Target, a SpoIIAA-like protein from Flexibacter flexilis DSM 6793 (the sequence may be one domain of it): MSQFKVSYDQEHFFIRAETVGFLSHEMYAEGWAQVVQLFEKHPACHRLLIVVIDGKIIPTENQHVFVDDFLPKIQTVMHGRTLKYARVIHGDLFNKISTQNLYKQIQDRLPNVTLKDFDAEENAIEWLDQL
Starting binder, a nanobody: QVKLEESGGGSVQTGGSLRLTCAASGRTLGIQVIGWFRQAPGKEREFVSGIIWYNNRTGYADSVKGRFTISRDNAKNTVDLQMNSLKPEDTAIYYCAALELVIRGGHKEYDLYWGQGTQVTVSS

Here is the predicted structure of the unmutated complex.
């Protein structure tokens, strides 16, 4: 089962994106567009949690969506805002190693971003709650 | 510390083949996955292929699937990338990378190591 679910957590004040399995180009693009929309709707939000369940190697066209569409849009929306970017990848080594260059792109485009990987969602939320 | 050394790069014509080797040394017991990345002139570094160290499960980027084969030689602590049906767009510096699992403060963390890279050039 493939999913890209995006929501805003009102208890902890972060945007949560959950992905399950292989994501088609269309699903990947729509999901990241929803993340941008939530940052626009919540201009005080400085926190993003990405939860990857059974993730696969990200296809080249999806990497282009992230780098060429999402990053420029989020850079515009987040202008001047700091961002804590947490990612939870439990047991998914191919997703983890294959996305290492995307972290460099995030840091290059969003200089006020702090990135951290976690193996459990509760640890990521605890970190996001810190200033 | 994990050290990675690539070899096997060179020049070939379109349709040709090359075999790259990544030799891992040093603290290798914690390695979980070794992968190949490439960076073409003026482009970002991209994932090519990976192999899970302990069970030999493999993965490939869509652009190389069916043409490239990753394999491991357990006796020599090496990972090979057999590249067949090479195209000009495969021209790049190819880098070996490894993720090492370490325990810090009671939590699992992953350290990333890179080799120095080896040039592959595919001419028309």
């Amino acid at each position: 089962m493939s999913q890209f679910k995006v929501s805003y957590d009102q208890e902890h004040f972060f945007i949560r994106a959950e992905t399950v399995g292989f994501l088609s180009h269309e699903m990947y693009a729509e999901g990241w567009a929803q993340v941008v929309q939530l940052f626009e709707k919540h201009p005080a939000c400085h926190r993003l949690l990405i939860v990857v369940i059974d993730g696969k190697i990200i296809p080249t066209e999806n990497q282009h969506v992230f780098v060429d569409d999402f990053l420029p849009k989020i850079q515009t929306v987040m202008h001047g805002r700091t961002l804590k970017y947490a990612r939870v990848i439990h047991g998914d080594l191919f997703n983890k190693i294959s996305t290492q260059n995307l972290y460099k792109q995030i840091q290059d485009r969003l200089p006020n971003v702090t990135l951290k990987d976690f193996d459990a969602e509760e640890n990521a939320i605890e970190w996001l709650d810190q200033l | 510390q994990v050290k990675l050394e690539e070899s096997g790069g060179g020049s070939v014509q379109t349709g040709g083949s090359l075999r790259l080797t990544c030799a891992a040394s040093g603290r290798t017991l914690g390695i979980q996955v070794i992968g190949w990345f490439r960076q073409a002139p003026g482009k970002e570094r991209e994932f090519v292929s990976g192999i899970i160290w302990y069970n030999n499960r493999t993965g490939y980027a869509d652009s190389v699937k069916g043409r490239f084969t990753i394999s491991r030689d357990n006796a020599k602590n090496t990972v090979d990338l057999q590249m067949n049906s090479l195209k000009p767009e495969d021209t790049a510096i190819y880098y070996c990378a490894a993720l090492e699992l370490v325990i810090r403060g009671g939590h699992k963390e992953y350290d990333l190591y890179w080799g120095q890279g080896t040039q592959v050039t595919v001419s028309s």
Every structure and every effect on binding described here is computed, judged by a model's score for the interface, and none has been measured. Residues are numbered sequentially along each chain as shown.

The first mutant is N55D. N55 sits in the binder's CDR2 and has no lasting contact with the target. The change is predicted to be very helpful, scoring far above the starting design, so D55 enters the parent sequence. D55 has no lasting contact either, and the binder's framework residue F37 loses its packing on target N101. The modelled contacts therefore don't explain the gain.

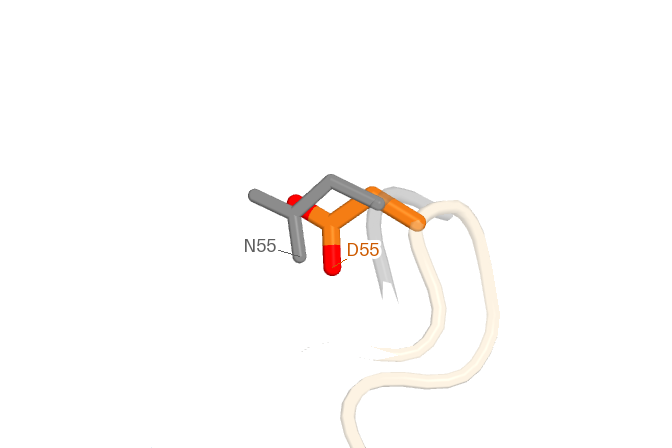
Close-up of N55D, with the old side chain in gray and the new one in orange; target residues are blue in these views, but none is close enough to be drawn here. Throughout, dashed lines are the polar contacts of just the one model drawn; only those that persist from model to model count as bonds in the text.

Next comes Y110D, in CDR3. In the parent sequence, Y110 packs against L93 and K96 on a helix of the target. The mutant scores below the parent, which is kept. The binder now sits differently on the target: the backbone of D110 hydrogen-bonds to T60 and Q63, while the residue packs against Q63 and N101 and also hydrogen-bonds to N101. These polar contacts apparently don't make up for the tyrosine, perhaps because a small, charged side chain can't replace a broad aromatic one against L93.

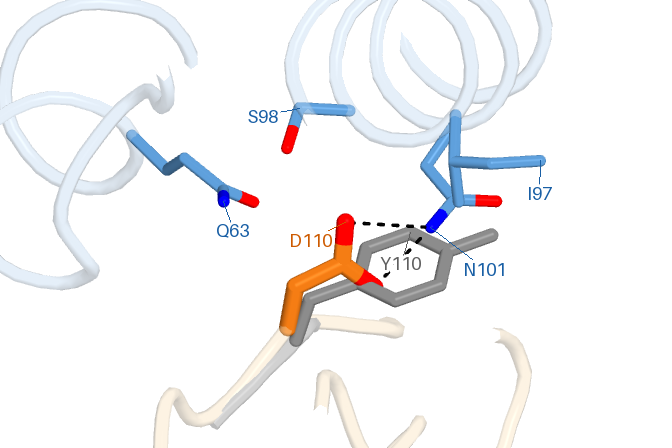
Close-up of Y110D, the old binder laid onto the new pose, with target residues Q63, I97, S98 and N101.

Y110R changes the same tyrosine, again starting from its packing on L93 and K96. This change is predicted to be harmful, and the parent sequence stays as it is. R110 forms a salt bridge with target D119 and still packs against K96, but its contact with L93 is gone. Elsewhere, F37 gains packing on N101 and L99 on Q100. A likely cost is charge: arginine and K96 are both positive and lie close together.

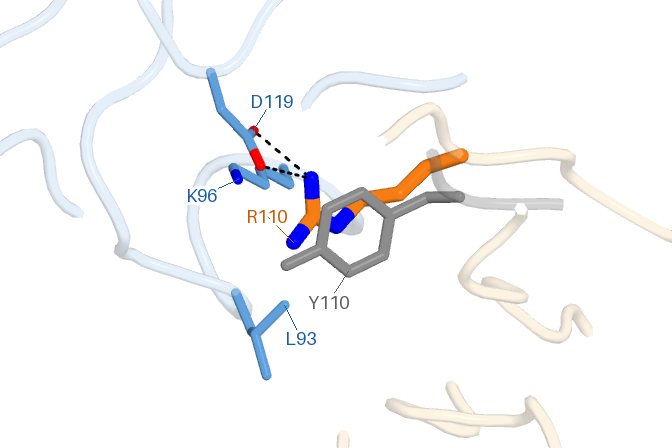
Close-up of Y110R, with target residues L93, K96 and D119.

L99F + Y110F alters two CDR3 residues together. L99 packs against target K96 and I97, and Y110 against L93 and K96. The mutant scores far below the parent sequence, which carries on unchanged. The model finds no placement it trusts, so no new contacts can be read with confidence. L99F adds bulk and Y110F removes a polar hydroxyl; either could be responsible, and this mutant can't separate them.

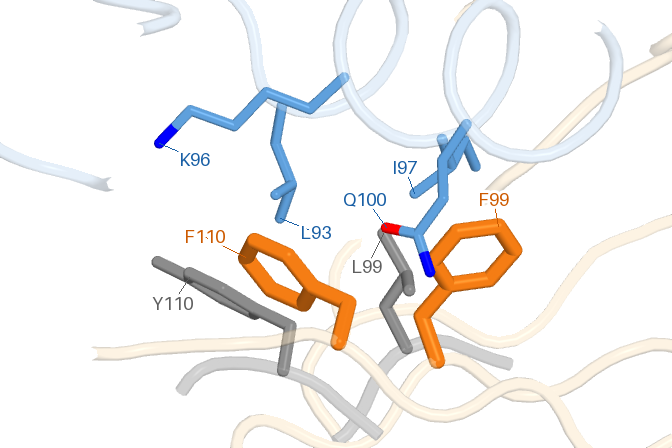
Close-up of Y110F and L99F, with target residues L93, K96, I97 and Q100.

G35R places a long, charged side chain in CDR1, where G35 has only a slight contact with target I97. It is predicted to be very harmful, and the parent keeps its glycine. The predicted complex is no longer reliable, so the contacts of R35 are uncertain. Glycine has no side chain, and the probable problem is that arginine brings both bulk and charge to a spot beside a hydrophobic residue.

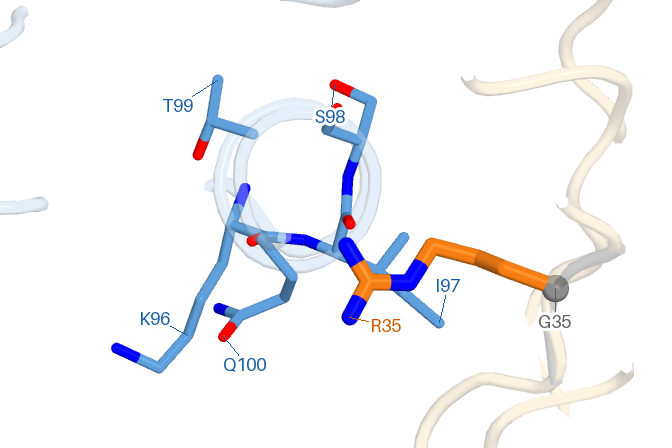
Close-up of G35R, the variant laid onto the earlier design's pose, with target residues K96, I97, S98, T99 and Q100.

V33F enlarges another CDR1 residue. V33 packs against target L93 and I97. The mutant scores below the parent sequence, so valine stays. F33 packs against F94 and I97 but gives up L93. Around it, F47 gains F94 and I97, while Q32 loses L93, E44 loses Q105 and R57 loses F94. Phenylalanine is hydrophobic enough for this patch, so its size is the likelier difficulty.

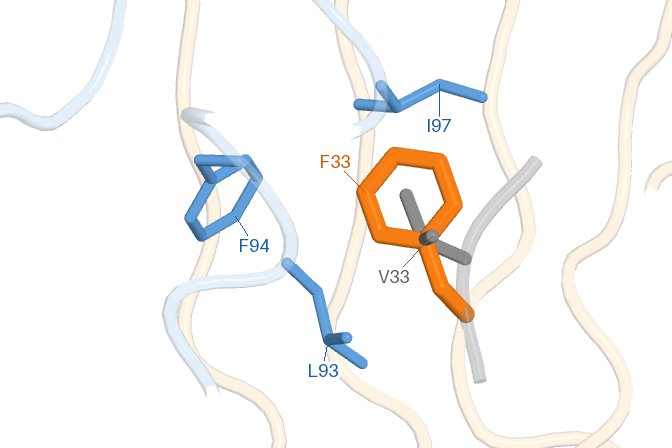
Close-up of V33F, with target residues L93, F94 and I97.

V33Y + G59Y introduces two tyrosines. V33 has the packing just described, and G59, in CDR2, only grazes target I57 and F94. The pair is predicted to be very harmful and is not carried forward. With no dependable pose, the new contacts can't be described. Both changes add a large aromatic side chain, which may crowd the interface, but the blame can't be divided between them.

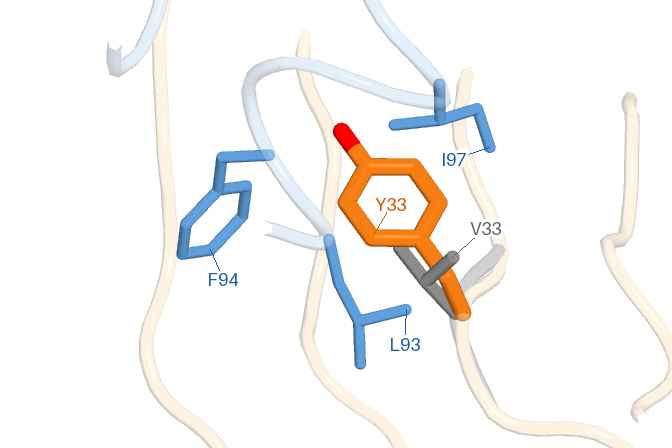
Close-up of V33Y, the variant laid onto the earlier design's pose, with target residues L93, F94 and I97.

In G50I, a CDR2 glycine with a slight contact to target F94 becomes isoleucine. The result falls far below the parent sequence, which remains in place. The model gives no trustworthy arrangement for I50. Isoleucine would seem to suit a hydrophobic neighbor such as F94, so the likelier trouble is the room that its branched side chain needs.

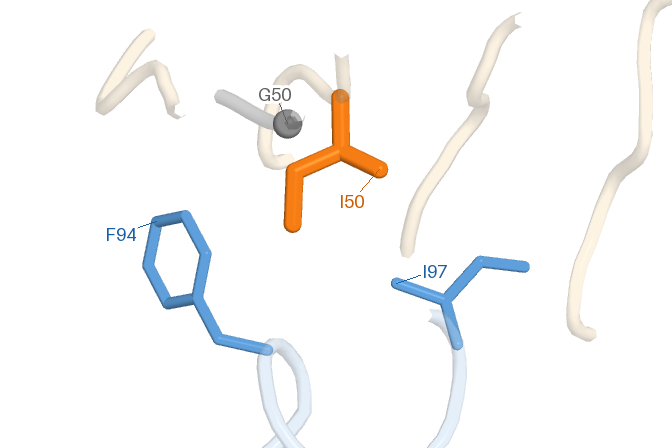
Close-up of G50I, with target residues F94 and I97.

I34M + G35Q changes two neighbors in CDR1, each of which touches target I97 only lightly. Predicted to be very harmful, the pair leaves the parent as it was. Again the model can't place the binder confidently. I34M swaps one hydrophobic side chain for another, whereas G35Q adds a polar one where there was none. The second looks the more disruptive, though the two are not tested apart here.

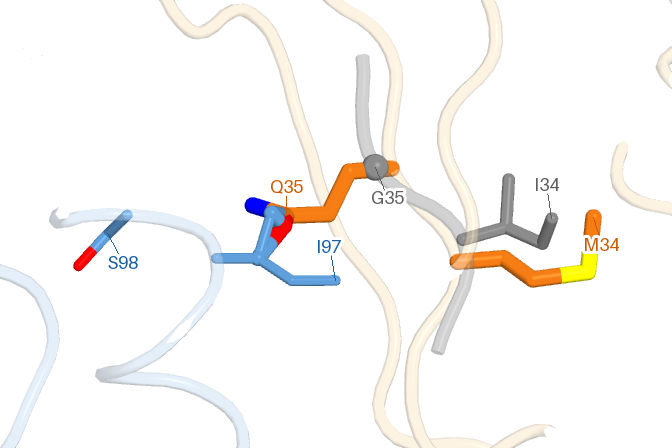
Close-up of G35Q and I34M, with target residues I97 and S98.

V33Q returns to the CDR1 valine that packs against target L93 and I97. This mutant also scores far below the parent sequence, and V33 is retained. No reliable pose emerges, so any contacts of Q33 are in doubt. The likely reason is polarity: glutamine's amide is a poor match for two hydrophobic residues.

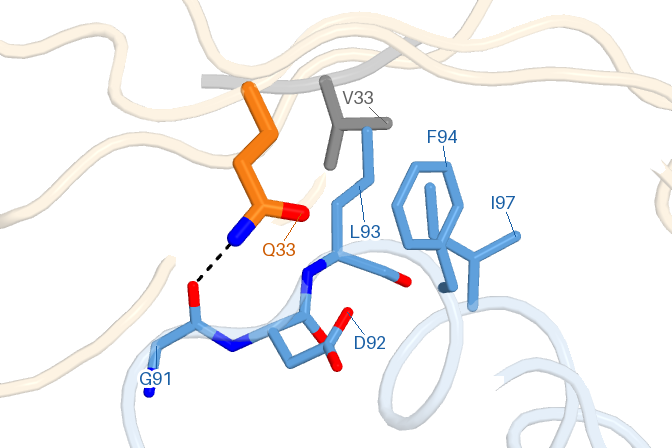
Close-up of V33Q, with target residues G91, D92, L93, F94 and I97.

Y54R is a CDR2 change next to D55. Y54 has only a slight contact with target L93. The change is predicted to be helpful, and R54 joins D55 in the parent sequence. R54 itself makes no lasting contact. Elsewhere, the side chain of binder D62 gains a hydrogen bond to the backbone of target T60, while E44 loses one to Q105. The new D62 bond may contribute, but the contacts don't fully account for the improvement.

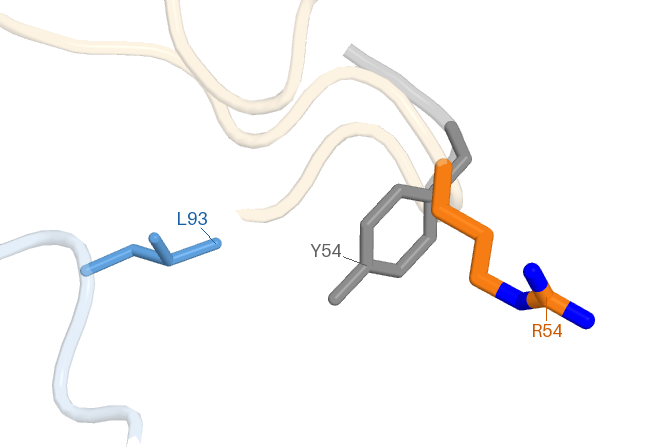
Close-up of Y54R, with target residue L93.

G35N tries a smaller polar side chain at the CDR1 glycine that lightly touches target I97. It is predicted to be very harmful, so G35 stays. N35 does pack against I97, but V33 loses its own packing there and R57 loses F94. The probable reason is that a polar side chain now takes up space beside I97 that the hydrophobic V33 had used.

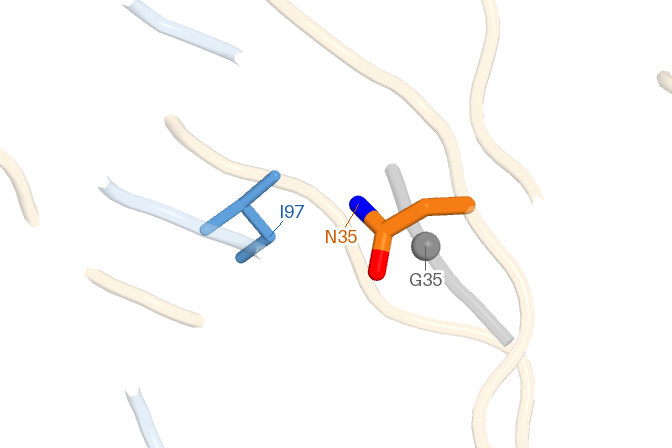
Close-up of G35N, with target residue I97.

G35N + R57M combines that change with one in CDR2, where R57 packs against target F94. The mutant scores far below the parent sequence, and neither change is kept. The model offers no confident placement, so the contacts of N35 and M57 remain unknown. G35N is very harmful by itself, which may be enough to explain the result; the effect of R57M is hidden.

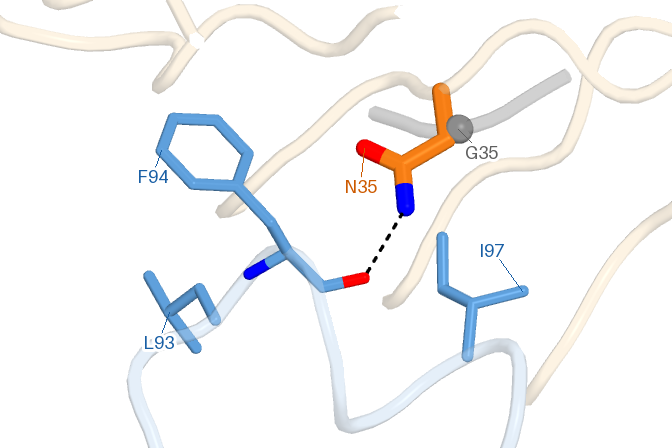
Close-up of G35N in the G35N + R57M mutant, with target residues L93, F94 and I97.

A97R alters a small CDR3 residue of the binder that has a slight contact with target I97. The change is predicted to be very harmful, and alanine remains in the parent. The pose can't be trusted, so R97 has no contacts worth reporting. Swapping a small, nonpolar side chain for a long, charged one next to I97 is the likely cause.

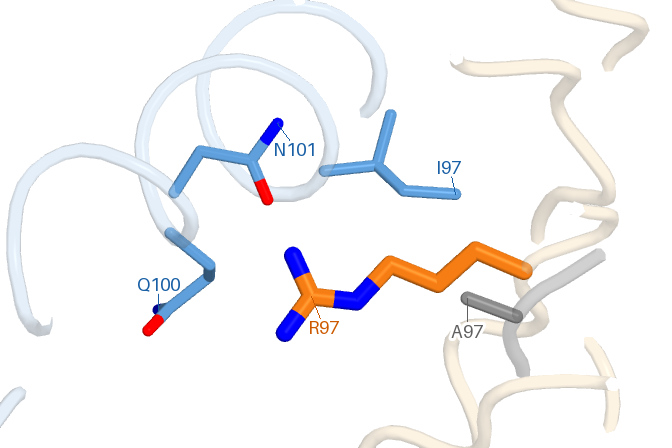
Close-up of A97R, with target residues I97, Q100 and N101.

D55N + N56G restores the original asparagine at position 55 and changes its CDR2 neighbor. Neither D55 nor N56 has a lasting contact with the target. The pair is predicted to be harmless, scoring about level with the parent sequence, which is kept. N55 and G56 make no lasting contacts either. Because two changes come together, N56G might offset a loss from D55N, or D55 might matter less in this parent than it did at first.

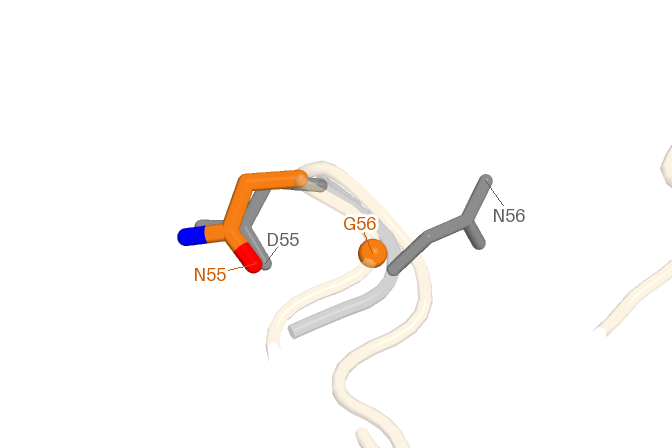
Close-up of D55N and N56G, with no target residue close enough to be drawn.

V33I + T58G pairs a CDR1 change with a CDR2 change. V33 packs against target L93 and I97, while T58 only brushes F94. The mutant scores above the parent sequence, and both changes are carried forward. I33 keeps L93 and I97 and adds F94; G58 still has just a slight contact with F94. R45 gains packing on N101 and F47 on I97, while R57 loses F94. The slightly larger aliphatic side chain at 33 probably helps fill the hydrophobic patch, but T58G may share the credit.

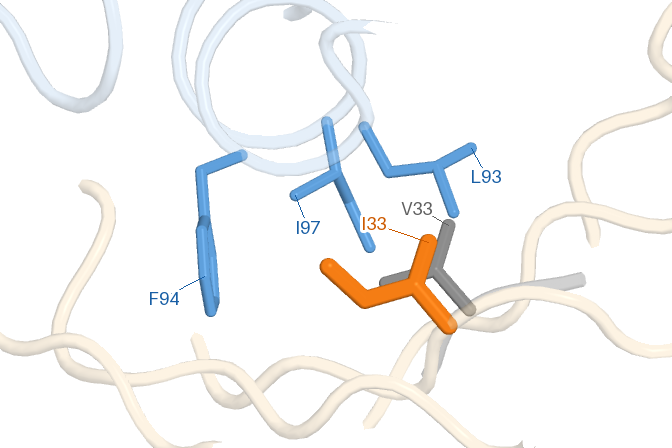
Close-up of V33I, with target residues L93, F94 and I97.

I33F + L99F puts phenylalanine at two central positions. I33 packs against target L93, F94 and I97, and L99 against K96 and I97. The pair is predicted to be very harmful, so the parent keeps I33 and L99. F33 holds F94 and I97 but loses L93; F99 holds K96 and I97 and adds Q100. F47 gains F94, while Q32 loses L93 and R45 loses N101. Two bulky rings probably disturb the surrounding fit, though their shares can't be separated.

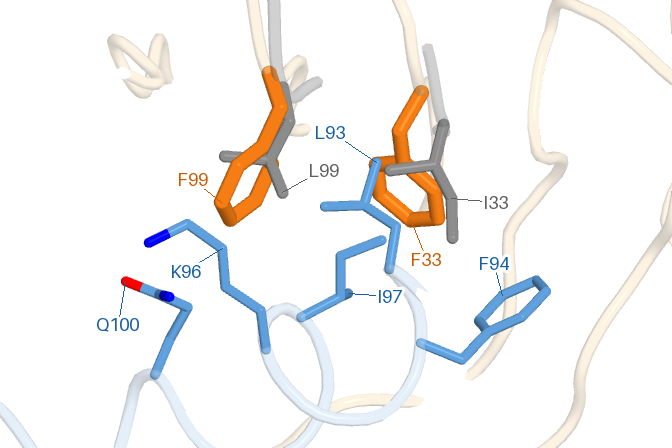
Close-up of I33F and L99F, with target residues L93, F94, K96, I97 and Q100.

The overall best is therefore the parent sequence carrying V33I, Y54R, N55D and T58G, predicted to be far better than the starting design, with a confidently modelled interface: QVKLEESGGGSVQTGGSLRLTCAASGRTLGIQIIGWFRQAPGKEREFVSGIIWRDNRGGYADSVKGRFTISRDNAKNTVDLQMNSLKPEDTAIYYCAALELVIRGGHKEYDLYWGQGTQVTVSS

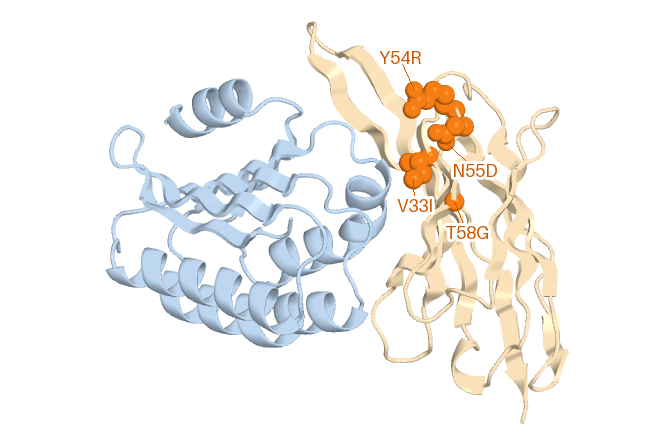
The whole final complex, with the target in pale blue, the binder in pale orange and the side chains that differ from the start as orange spheres.

What this target seems to want is a compact hydrophobic surface against the helix residues L93, F94 and I97. At position 33 the predictions favor valine or isoleucine; phenylalanine is harmful alone, glutamine is very harmful, and tyrosine fails in company with G59Y. Position 35 favors glycine, since every mutant with a side chain there scores far lower. Glycine at 50 and alanine at 97 also look worth keeping, each on the evidence of one change.

At position 110, tyrosine is preferred to aspartate or arginine, whose charges don't replace its packing on L93; phenylalanine is unresolved because it was tried only with L99F. Leucine at 99 is the safer choice, although both tests of phenylalanine there included another change.

Around this core, I52 packs against L93 and F94, F47 against I57, I97 and S98, and F37 against I97 and N101. The backbone of R45 hydrogen-bonds to N101, and D62 hydrogen-bonds to T60. These contacts are sensible to preserve, though no mutant tests them directly. Positions 54 and 55 tolerate polar or charged residues; R54 is favored, while the benefit of D55 is less certain. The main things to avoid are bulk or charge at the tight positions near I97, and extra positive charge beside K96.